# Worked trials on a minibinder for the sorting nexin/Vps5-like C-terminal domain-containing protein from Percomorphaceae

Target sequence: MNGTHYLDTEEQTQHLSEVLVPVLHEYVLCAETLRGVMRRRDNLQAEFEAKNEALVSRKTDQESLQDEVDGLADRVELANNALKGDWVRWRGSMRTDLRSALISTAEKNVEHYEKCLAVWESFLLSQRQEPSEQKDGDNVS
Starting design, a minibinder: MSQMEKEFDYVRVVRDALADPGSSPETKQLGLALLMIMLSGDSEEAHEKAWARFQELLASAERDAQ

Computed backbone of the complex, before any changes:
Amino acid sequence: MNGTHYLDTEEQTQHLSEVLVPVLHEYVLCAETLRGVMRRRDNLQAEFEAKNEALVSRKTDQESLQDEVDGLADRVELANNALKGDWVRWRGSMRTDLRSALISTAEKNVEHYEKCLAVWESFLLSQRQEPSEQKDGDNVS
Amino acid sequence: MSQMEKEFDYVRVVRDALADPGSSPETKQLGLALLMIMLSGDSEEAHEKAWARFQELLASAERDAQ
Repeated sequence: MNGTHYLDTEEQTQHLSEVLVPVLHEYVLCAETLRGVMRRRDNLQAEFEAKNEALVSRKTDQESLQDEVDGLADRVELANNALKGDWVRWRGSMRTDLRSALISTAEKNVEHYEKCLAVWESFLLSQRQEPSEQKDGDNVS
Repeated sequence: MSQMEKEFDYVRVVRDALADPGSSPETKQLGLALLMIMLSGDSEEAHEKAWARFQELLASAERDAQ
């Protein structure tokens, strides 16, 4: 009856790609921005570690270097918290948008297969009628 | 940190698998399976397991295609 079953499967896979790829791409671009923020945070951490090592190694400049190290530690903490917040928001938005796209595709698939089922049921009905009344227009629907 | 980068990589790999015109239907299905696994759990351990499984299936699919 439906001789396009293979084509329907390939079409369903292609539809999923077309629906999901733009969403995924947007979140890949956002992730690349976050990688840049991560690199800036890593540079700040490295500066803190180098100056903290110098503080531990040198006794005569402790007050001024201590203040600088304390400032860097605060900036590193703020950067870490901001990144974690951004990651949580990125992940939550991405999962919500992808879930919605998958649900919409699944609903279309269910609708498609319900139509296919109806065609098969209609065919079975038409073949099980008595021959003298078979093929009336009212019975083909 | 490394968990953030892993999740960024998961999304990129799925995007690449789905967007590549040369990807077989099987490769696209593997990408979708990884995505569904990522959506079904919040734990970093579950995501790492899903990633490892995806890589195994992708390697198996590539061997079968040769």

Every structure and every binding outcome below is a computer prediction; none has been measured.

1. The binder's Leu18, in helix 1, packs against the target's Leu20, and its backbone hydrogen-bonds to the target's Ser17. The change is L18I, made to the starting design. In the computational model, does it tighten or loosen the complex with the target?

Result: It loosens the predicted complex, by a large margin, and the starting design stands. The model finds no reliable placement for the variant, so there are no new contacts to compare. Isoleucine is as greasy as leucine and the same size, so the contacts do not explain the drop.

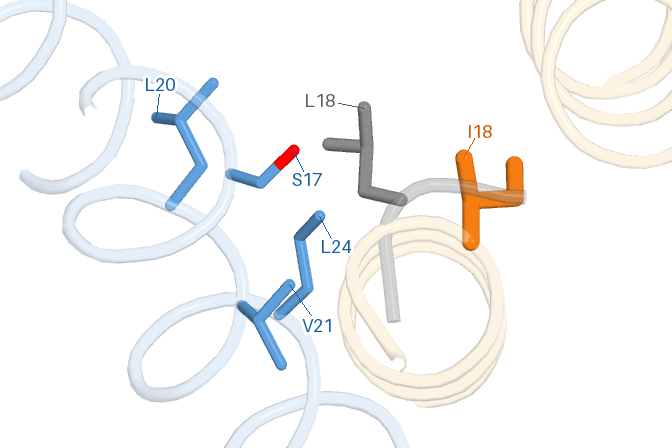
Close-up of L18I laid onto the earlier design's pose, with the old side chain gray, the new one orange and the target's Ser17, Leu20, Val21 and Leu24 blue. Each close-up shows one of several predicted models, with close polar atoms joined by dashes; the text follows the consensus of the predictions, so the two can differ.

2. Two changes come together: L35M in helix 2 and D42N in a loop. The binder's Leu35 packs on the target's Leu98, and its Asp42 forms a salt bridge with the target's Arg95. Might the L35M, D42N variant be expected to bind the target more poorly?

Result: Yes, much poorer binding is expected, and the starting design is kept. Again no trustworthy pose emerges. Asparagine carries no charge, so the salt bridge to Arg95 cannot form, which may contribute; the trial cannot separate that from the effect of L35M.

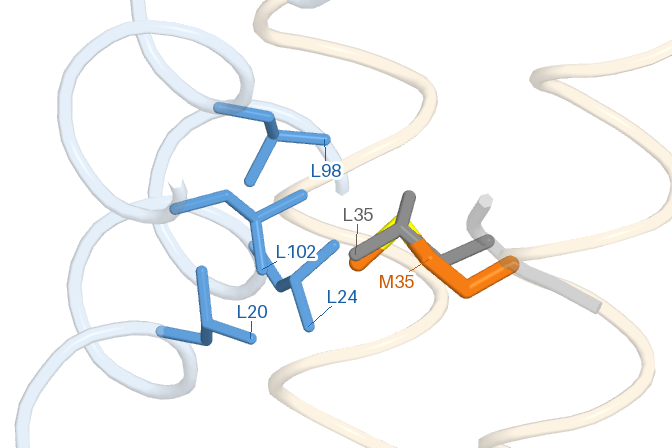
Close-up of L35M laid onto the earlier design's pose, with the target's Leu20, Leu24, Leu98 and Leu102.

3. The next pair is A19L in helix 1 and L39E in helix 2. The binder's Ala19 rests on the target's Val21. Its Leu39 packs on the target's Arg95 and Leu98, and its backbone hydrogen-bonds to Arg95. Is the A19L, L39E variant a poorer binder of the target than the best design so far?

Result: Yes, it is predicted to be a far poorer binder, so neither change is carried forward. The model cannot place it with confidence. One possible reason is that Glu39 would put a charge beside greasy Leu98, but the bulkier Leu19 could equally be at fault.

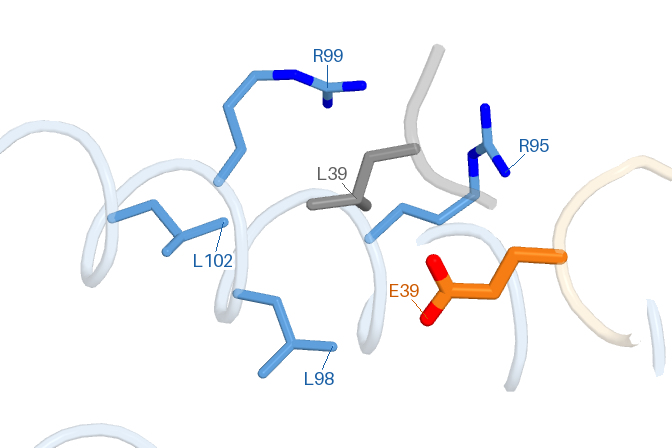
Close-up of L39E laid onto the earlier design's pose, with the target's Arg95, Leu98, Arg99 and Leu102.

4. The binder's Arg15, in helix 1, packs on the target's Leu24, His25 and Val28 and hydrogen-bonds to His25. Leu35, in helix 2, lies on the target's Leu98. The changes are R15H and L35K. True or false: together they would boost the binder's affinity for the target.

Result: False; predicted affinity falls sharply, and the starting design remains the best design so far. No dependable pose is found. Lysine's charge probably sits badly against greasy Leu98, though the share owed to R15H is unknown.

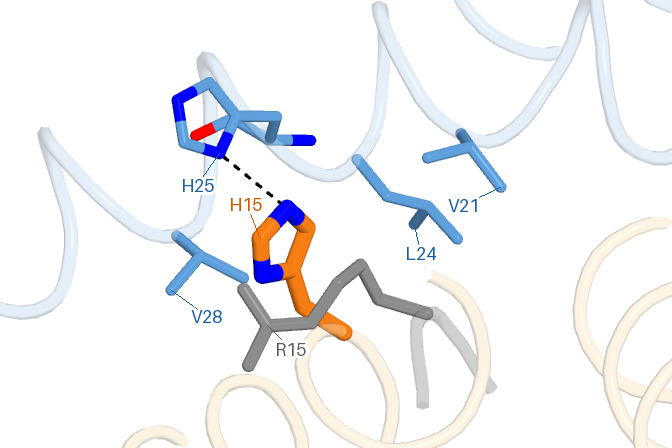
Close-up of R15H, with the target's Val21, Leu24, His25 and Val28.

5. Now V13A in helix 1 is combined with D20N in a loop. Neither the binder's Val13 nor its Asp20 has a lasting contact with the target. Is binding to the target preserved, improved or reduced following V13A and D20N?

Result: Improved, according to the prediction, and both changes are carried forward in a new best design. Ala13 and Asn20 touch the target no more than their predecessors did. Elsewhere, Leu39 gains a contact with the target's Arg91, while Leu18's backbone hydrogen bond to Ser17 and the contacts of Leu32 with Leu16 and Leu35 with Leu98 disappear. These shifts do not explain the gain, and it cannot be assigned to either change.

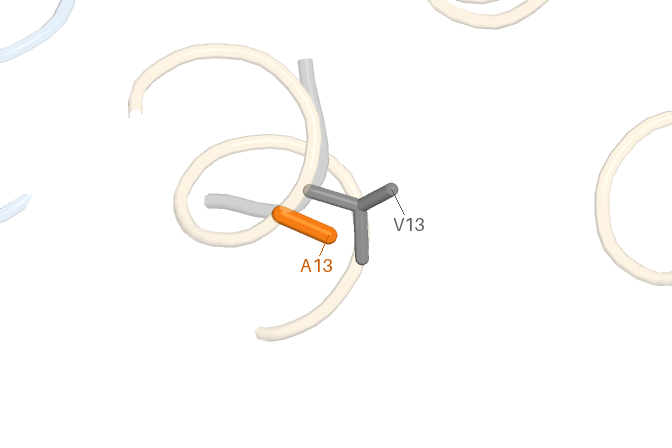
Close-up of V13A, where no target residue is close enough to be drawn.

6. In this new best design, the binder's Arg15 packs on the target's Val21, Leu24 and Val28 and hydrogen-bonds to His25. The change is R15Y. In the computational model, does it tighten or loosen the complex with the target?

Result: It tightens the predicted complex, and R15Y joins V13A and D20N in the best design so far. Tyr15 packs on Val21, Leu24, His25 and Val28, giving up the hydrogen bond. A likely reason is that a large aromatic ring suits this mostly greasy patch better than a charged arginine.

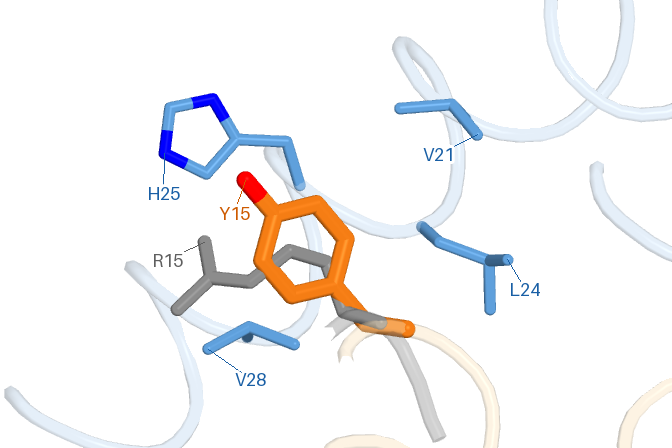
Close-up of R15Y, with the target's Val21, Leu24, His25 and Val28.

7. The changes are M4R and E7D, both in helix 1. The binder's Met4 packs on the target's Met38, Leu83 and Trp87; its Glu7 packs on the target's Arg91 and forms a salt bridge with it. Might the M4R, E7D variant be expected to bind the target more poorly?

Result: Yes, poorer binding is expected, and the best design so far is unchanged. Arg4 loses Met38 and Leu83, keeping Trp87 and adding Lys84. Asp7 keeps the salt bridge and now touches Trp90. Placing Arg4 beside the like-charged Lys84 is a plausible cost, but the pair was not split.

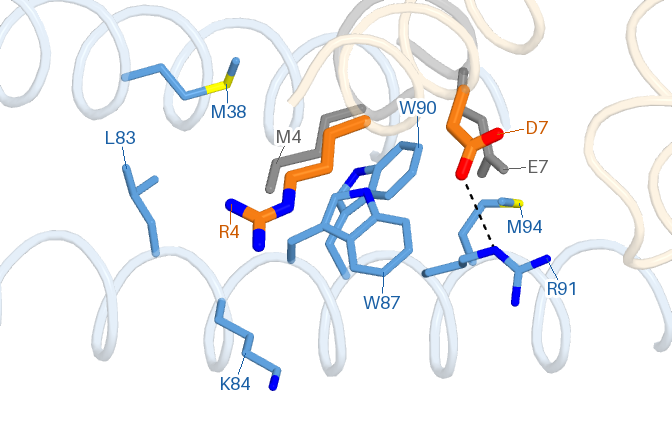
Close-up of M4R and E7D, with the target's Met38, Leu83, Lys84, Trp87, Trp90, Arg91 and Met94.

8. Helix 1 takes two changes, R12E and V14I. The binder's Arg12 packs on the target's Val28 and forms a salt bridge with Glu32, while its Val14 packs on the target's Leu24. Is the R12E, V14I variant a poorer binder of the target than the best design so far?

Result: No, it is predicted to be about an equivalent binder, and the best design so far is retained. Glu12 still packs on Val28 but pairs with the target's Arg35 instead of Glu32; Ile14 stays on Leu24. Trading one salt bridge for another may explain the level outcome.

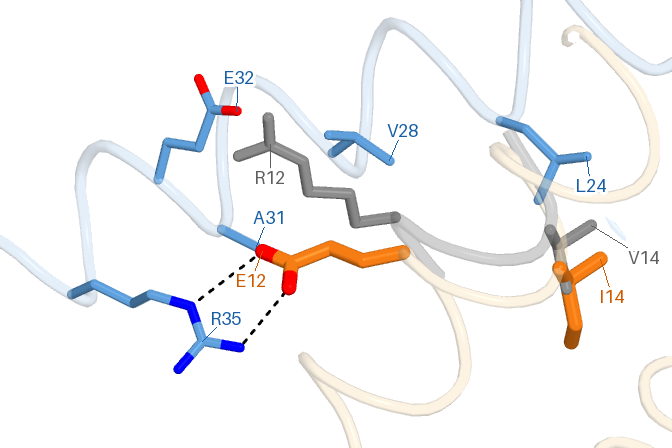
Close-up of R12E and V14I, with the target's Leu24, Val28, Ala31, Glu32 and Arg35.

9. The binder's Leu32, in helix 2, only grazes the target's Leu16, Leu20 and Leu102. True or false: L32V would boost the binder's affinity for the target.

Result: False; predicted affinity stays about level, and L32V is not carried forward. Val32 packs on Leu16 alone. Since both side chains are greasy and the original contact was slight, little was probably at stake.

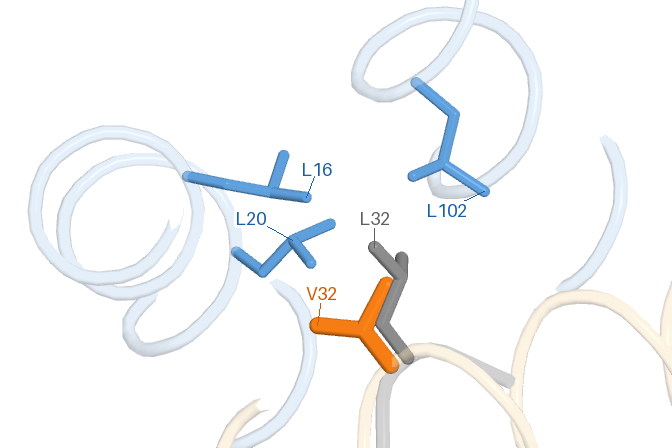
Close-up of L32V, with the target's Leu16, Leu20 and Leu102.

10. E7Y in helix 1 is paired with L39F in helix 2. The binder's Glu7 has its salt bridge with the target's Arg91. Its Leu39 packs on the target's Arg95 and Leu98, with backbone hydrogen bonds to Arg95 and Arg99. Is binding to the target preserved, improved or reduced following E7Y and L39F?

Result: Reduced, the model predicts, so both changes are dropped. Tyr7 packs on Trp87, Trp90 and Arg91. Phe39 reaches Trp90, Arg91, Met94, Arg95 and Leu98 but keeps only the backbone bond to Arg95. More contacts do not mean better predicted binding here; losing the charge that pairs with Arg91 may be part of the cost.

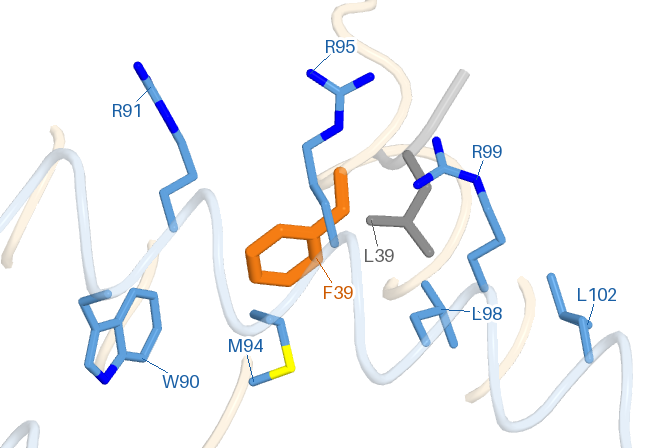
Close-up of L39F, with the target's Trp90, Arg91, Met94, Arg95, Leu98, Arg99 and Leu102.

11. The changes are S2Q in a loop and M38A in helix 2. The binder's Ser2 has no steady target contact; its Met38 hydrogen-bonds through its backbone to the target's Arg95. In the computational model, do they tighten or loosen the complex with the target?

Result: They loosen the predicted complex severely, and the best design so far stays in place. Gln2 still has no steady contact, and Ala38 loses the bond to Arg95. That loss may matter, but M38A was not tried alone, and the contacts do not show why the bond disappears.

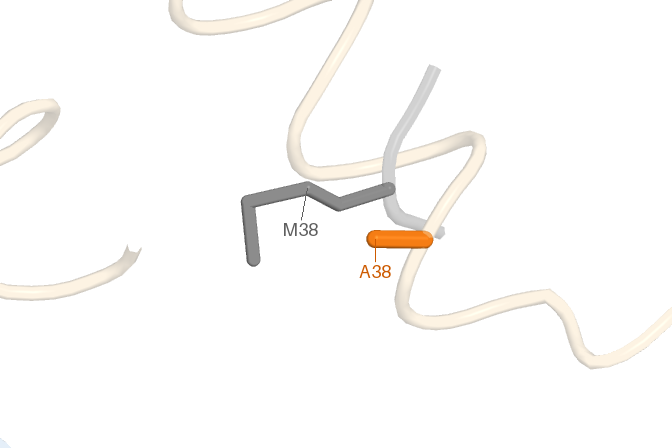
Close-up of M38A, where no target residue is close enough to be drawn.

12. The binder's Phe8, in helix 1, packs on the target's Ala31, Leu34, Arg35, Met38, Trp87 and Trp90. Might the F8L variant be expected to bind the target more poorly?

Result: Yes, poorer binding is expected, and Phe8 is kept. Leu8 holds every one of those contacts except Trp87. The likely reason is that leucine is smaller and lacks an aromatic ring, so it fills this pocket less well.

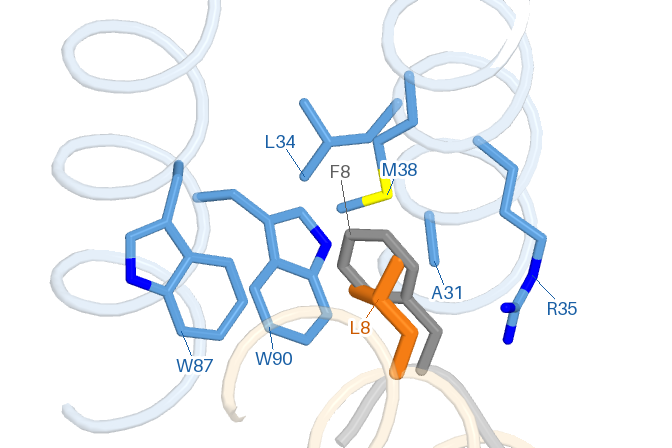
Close-up of F8L, with the target's Ala31, Leu34, Arg35, Met38, Trp87 and Trp90.

13. The binder's Ser60, in helix 3, has no steady contact with the target. Is the S60A variant a poorer binder of the target than the best design so far?

Result: No, it is predicted to be a roughly equivalent binder, and the best design so far remains as it was. Ala60 makes no steady contact either, which fits a position away from the interface.

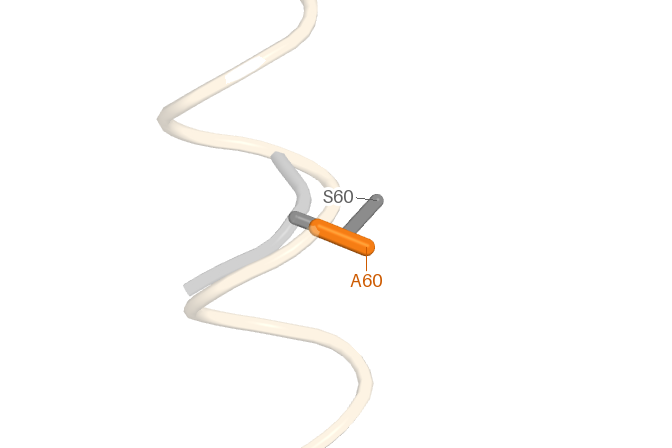
Close-up of S60A, where no target residue is close enough to be drawn.

14. M4F and F8I are made together in helix 1. The binder's Met4 packs on the target's Met38, Leu83 and Trp87, and its Phe8 on Ala31, Leu34, Arg35, Met38, Trp87 and Trp90. True or false: the pair would boost the binder's affinity for the target.

Result: False; predicted affinity drops heavily, and neither change is adopted. Phe4 gains Leu34 and Trp90 but loses Leu83, while Ile8 keeps only Ala31 and Trp90. The smaller side chain at position 8 probably hurts, although the part played by M4F stays open.

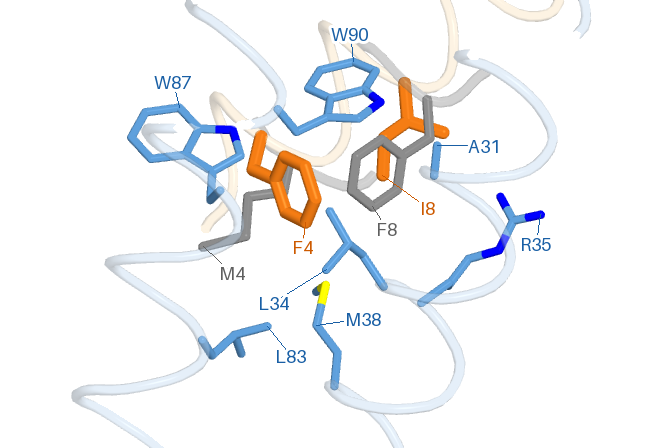
Close-up of M4F and F8I, with the target's Ala31, Leu34, Arg35, Met38, Leu83, Trp87 and Trp90.

15. Phe8 of the binder, with the same broad set of target contacts, is changed alone: F8V. Is binding to the target preserved, improved or reduced following this change?

Result: Reduced, and by a large margin in the prediction, so Phe8 stays. Val8 touches Ala31, Arg35, Trp87 and Trp90 but no longer Leu34 or Met38. Valine is smaller still than leucine, which probably leaves more of the pocket unfilled.

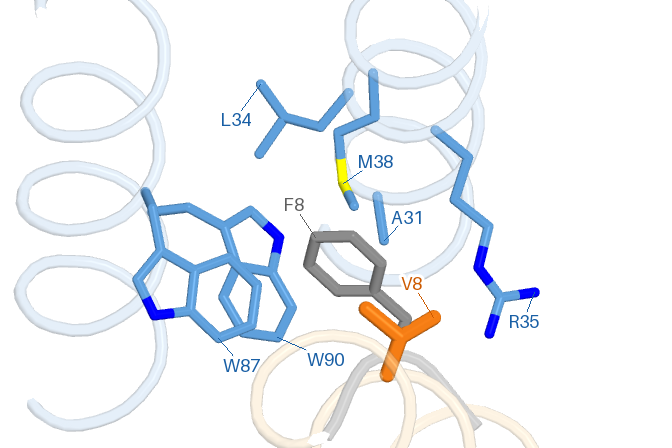
Close-up of F8V, with the target's Ala31, Leu34, Arg35, Met38, Trp87 and Trp90.

16. The binder's Met4 packs on the target's Met38, Leu83 and Trp87. The change is M4L, on its own. In the computational model, does it tighten or loosen the complex with the target?

Result: It loosens the predicted complex, and Met4 is kept. Leu4 holds Met38 and Trp87 but loses Leu83, and the neighboring Phe8 loses Trp87. Leucine's shorter reach is a likely reason.

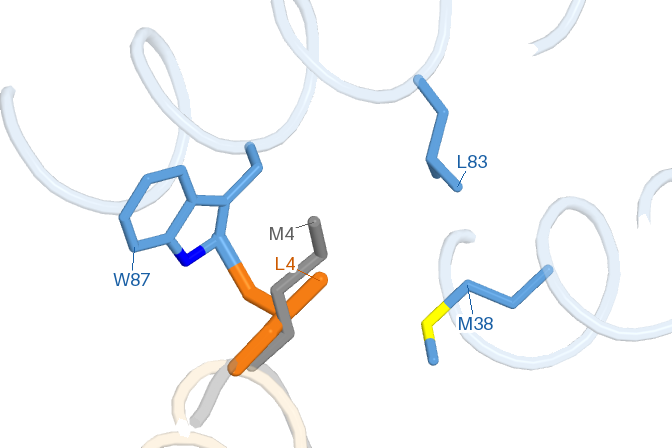
Close-up of M4L, with the target's Met38, Leu83 and Trp87.

The overall best is the starting design with V13A, D20N and R15Y, which is predicted to bind better than the start.

Final design: MSQMEKEFDYVRAVYDALANPGSSPETKQLGLALLMIMLSGDSEEAHEKAWARFQELLASAERDAQ

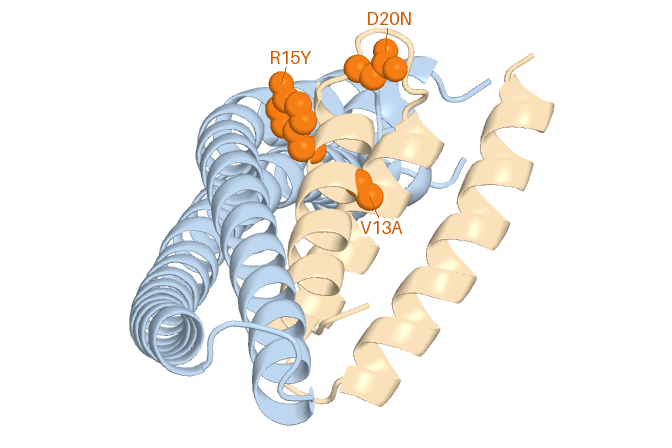
The whole final complex, with the target pale blue, the binder pale orange and the side chains that differ from the start shown as orange spheres.

What this target wants from a binder

The predictions favor a helix 1 with large, greasy side chains facing the target. Position 8 is the clearest case: phenylalanine fills a pocket lined by the target's Leu34, Met38, Trp87 and Trp90, and leucine and valine each do worse alone. Position 4 favors methionine, the only side chain tried there that reaches Leu83. Position 15 favors tyrosine over arginine against Val21, Leu24, His25 and Val28. Leu18 is best left alone, though the contacts do not say why isoleucine fails.

The target's arginines favor acidic partners: in the final model, Glu7 pairs with Arg91, Asp9 with Arg35, and Asp42 with Arg91 and Arg95. This lesson is softer, because positions 7 and 42 were changed only alongside others and position 9 never was. In helix 2, the same doubt covers Leu35, Met38 and Leu39, where every variant came in a pair and every pair did worse.

Positions 32 and 60 tolerate the single changes tried, as do 12 and 14 changed together. Things to avoid are shrinking Phe8, replacing Met4, and, more tentatively, placing charge against the greasy surface around Leu98 or giving up an acid that faces an arginine. Extra contacts alone are a poor guide to predicted binding.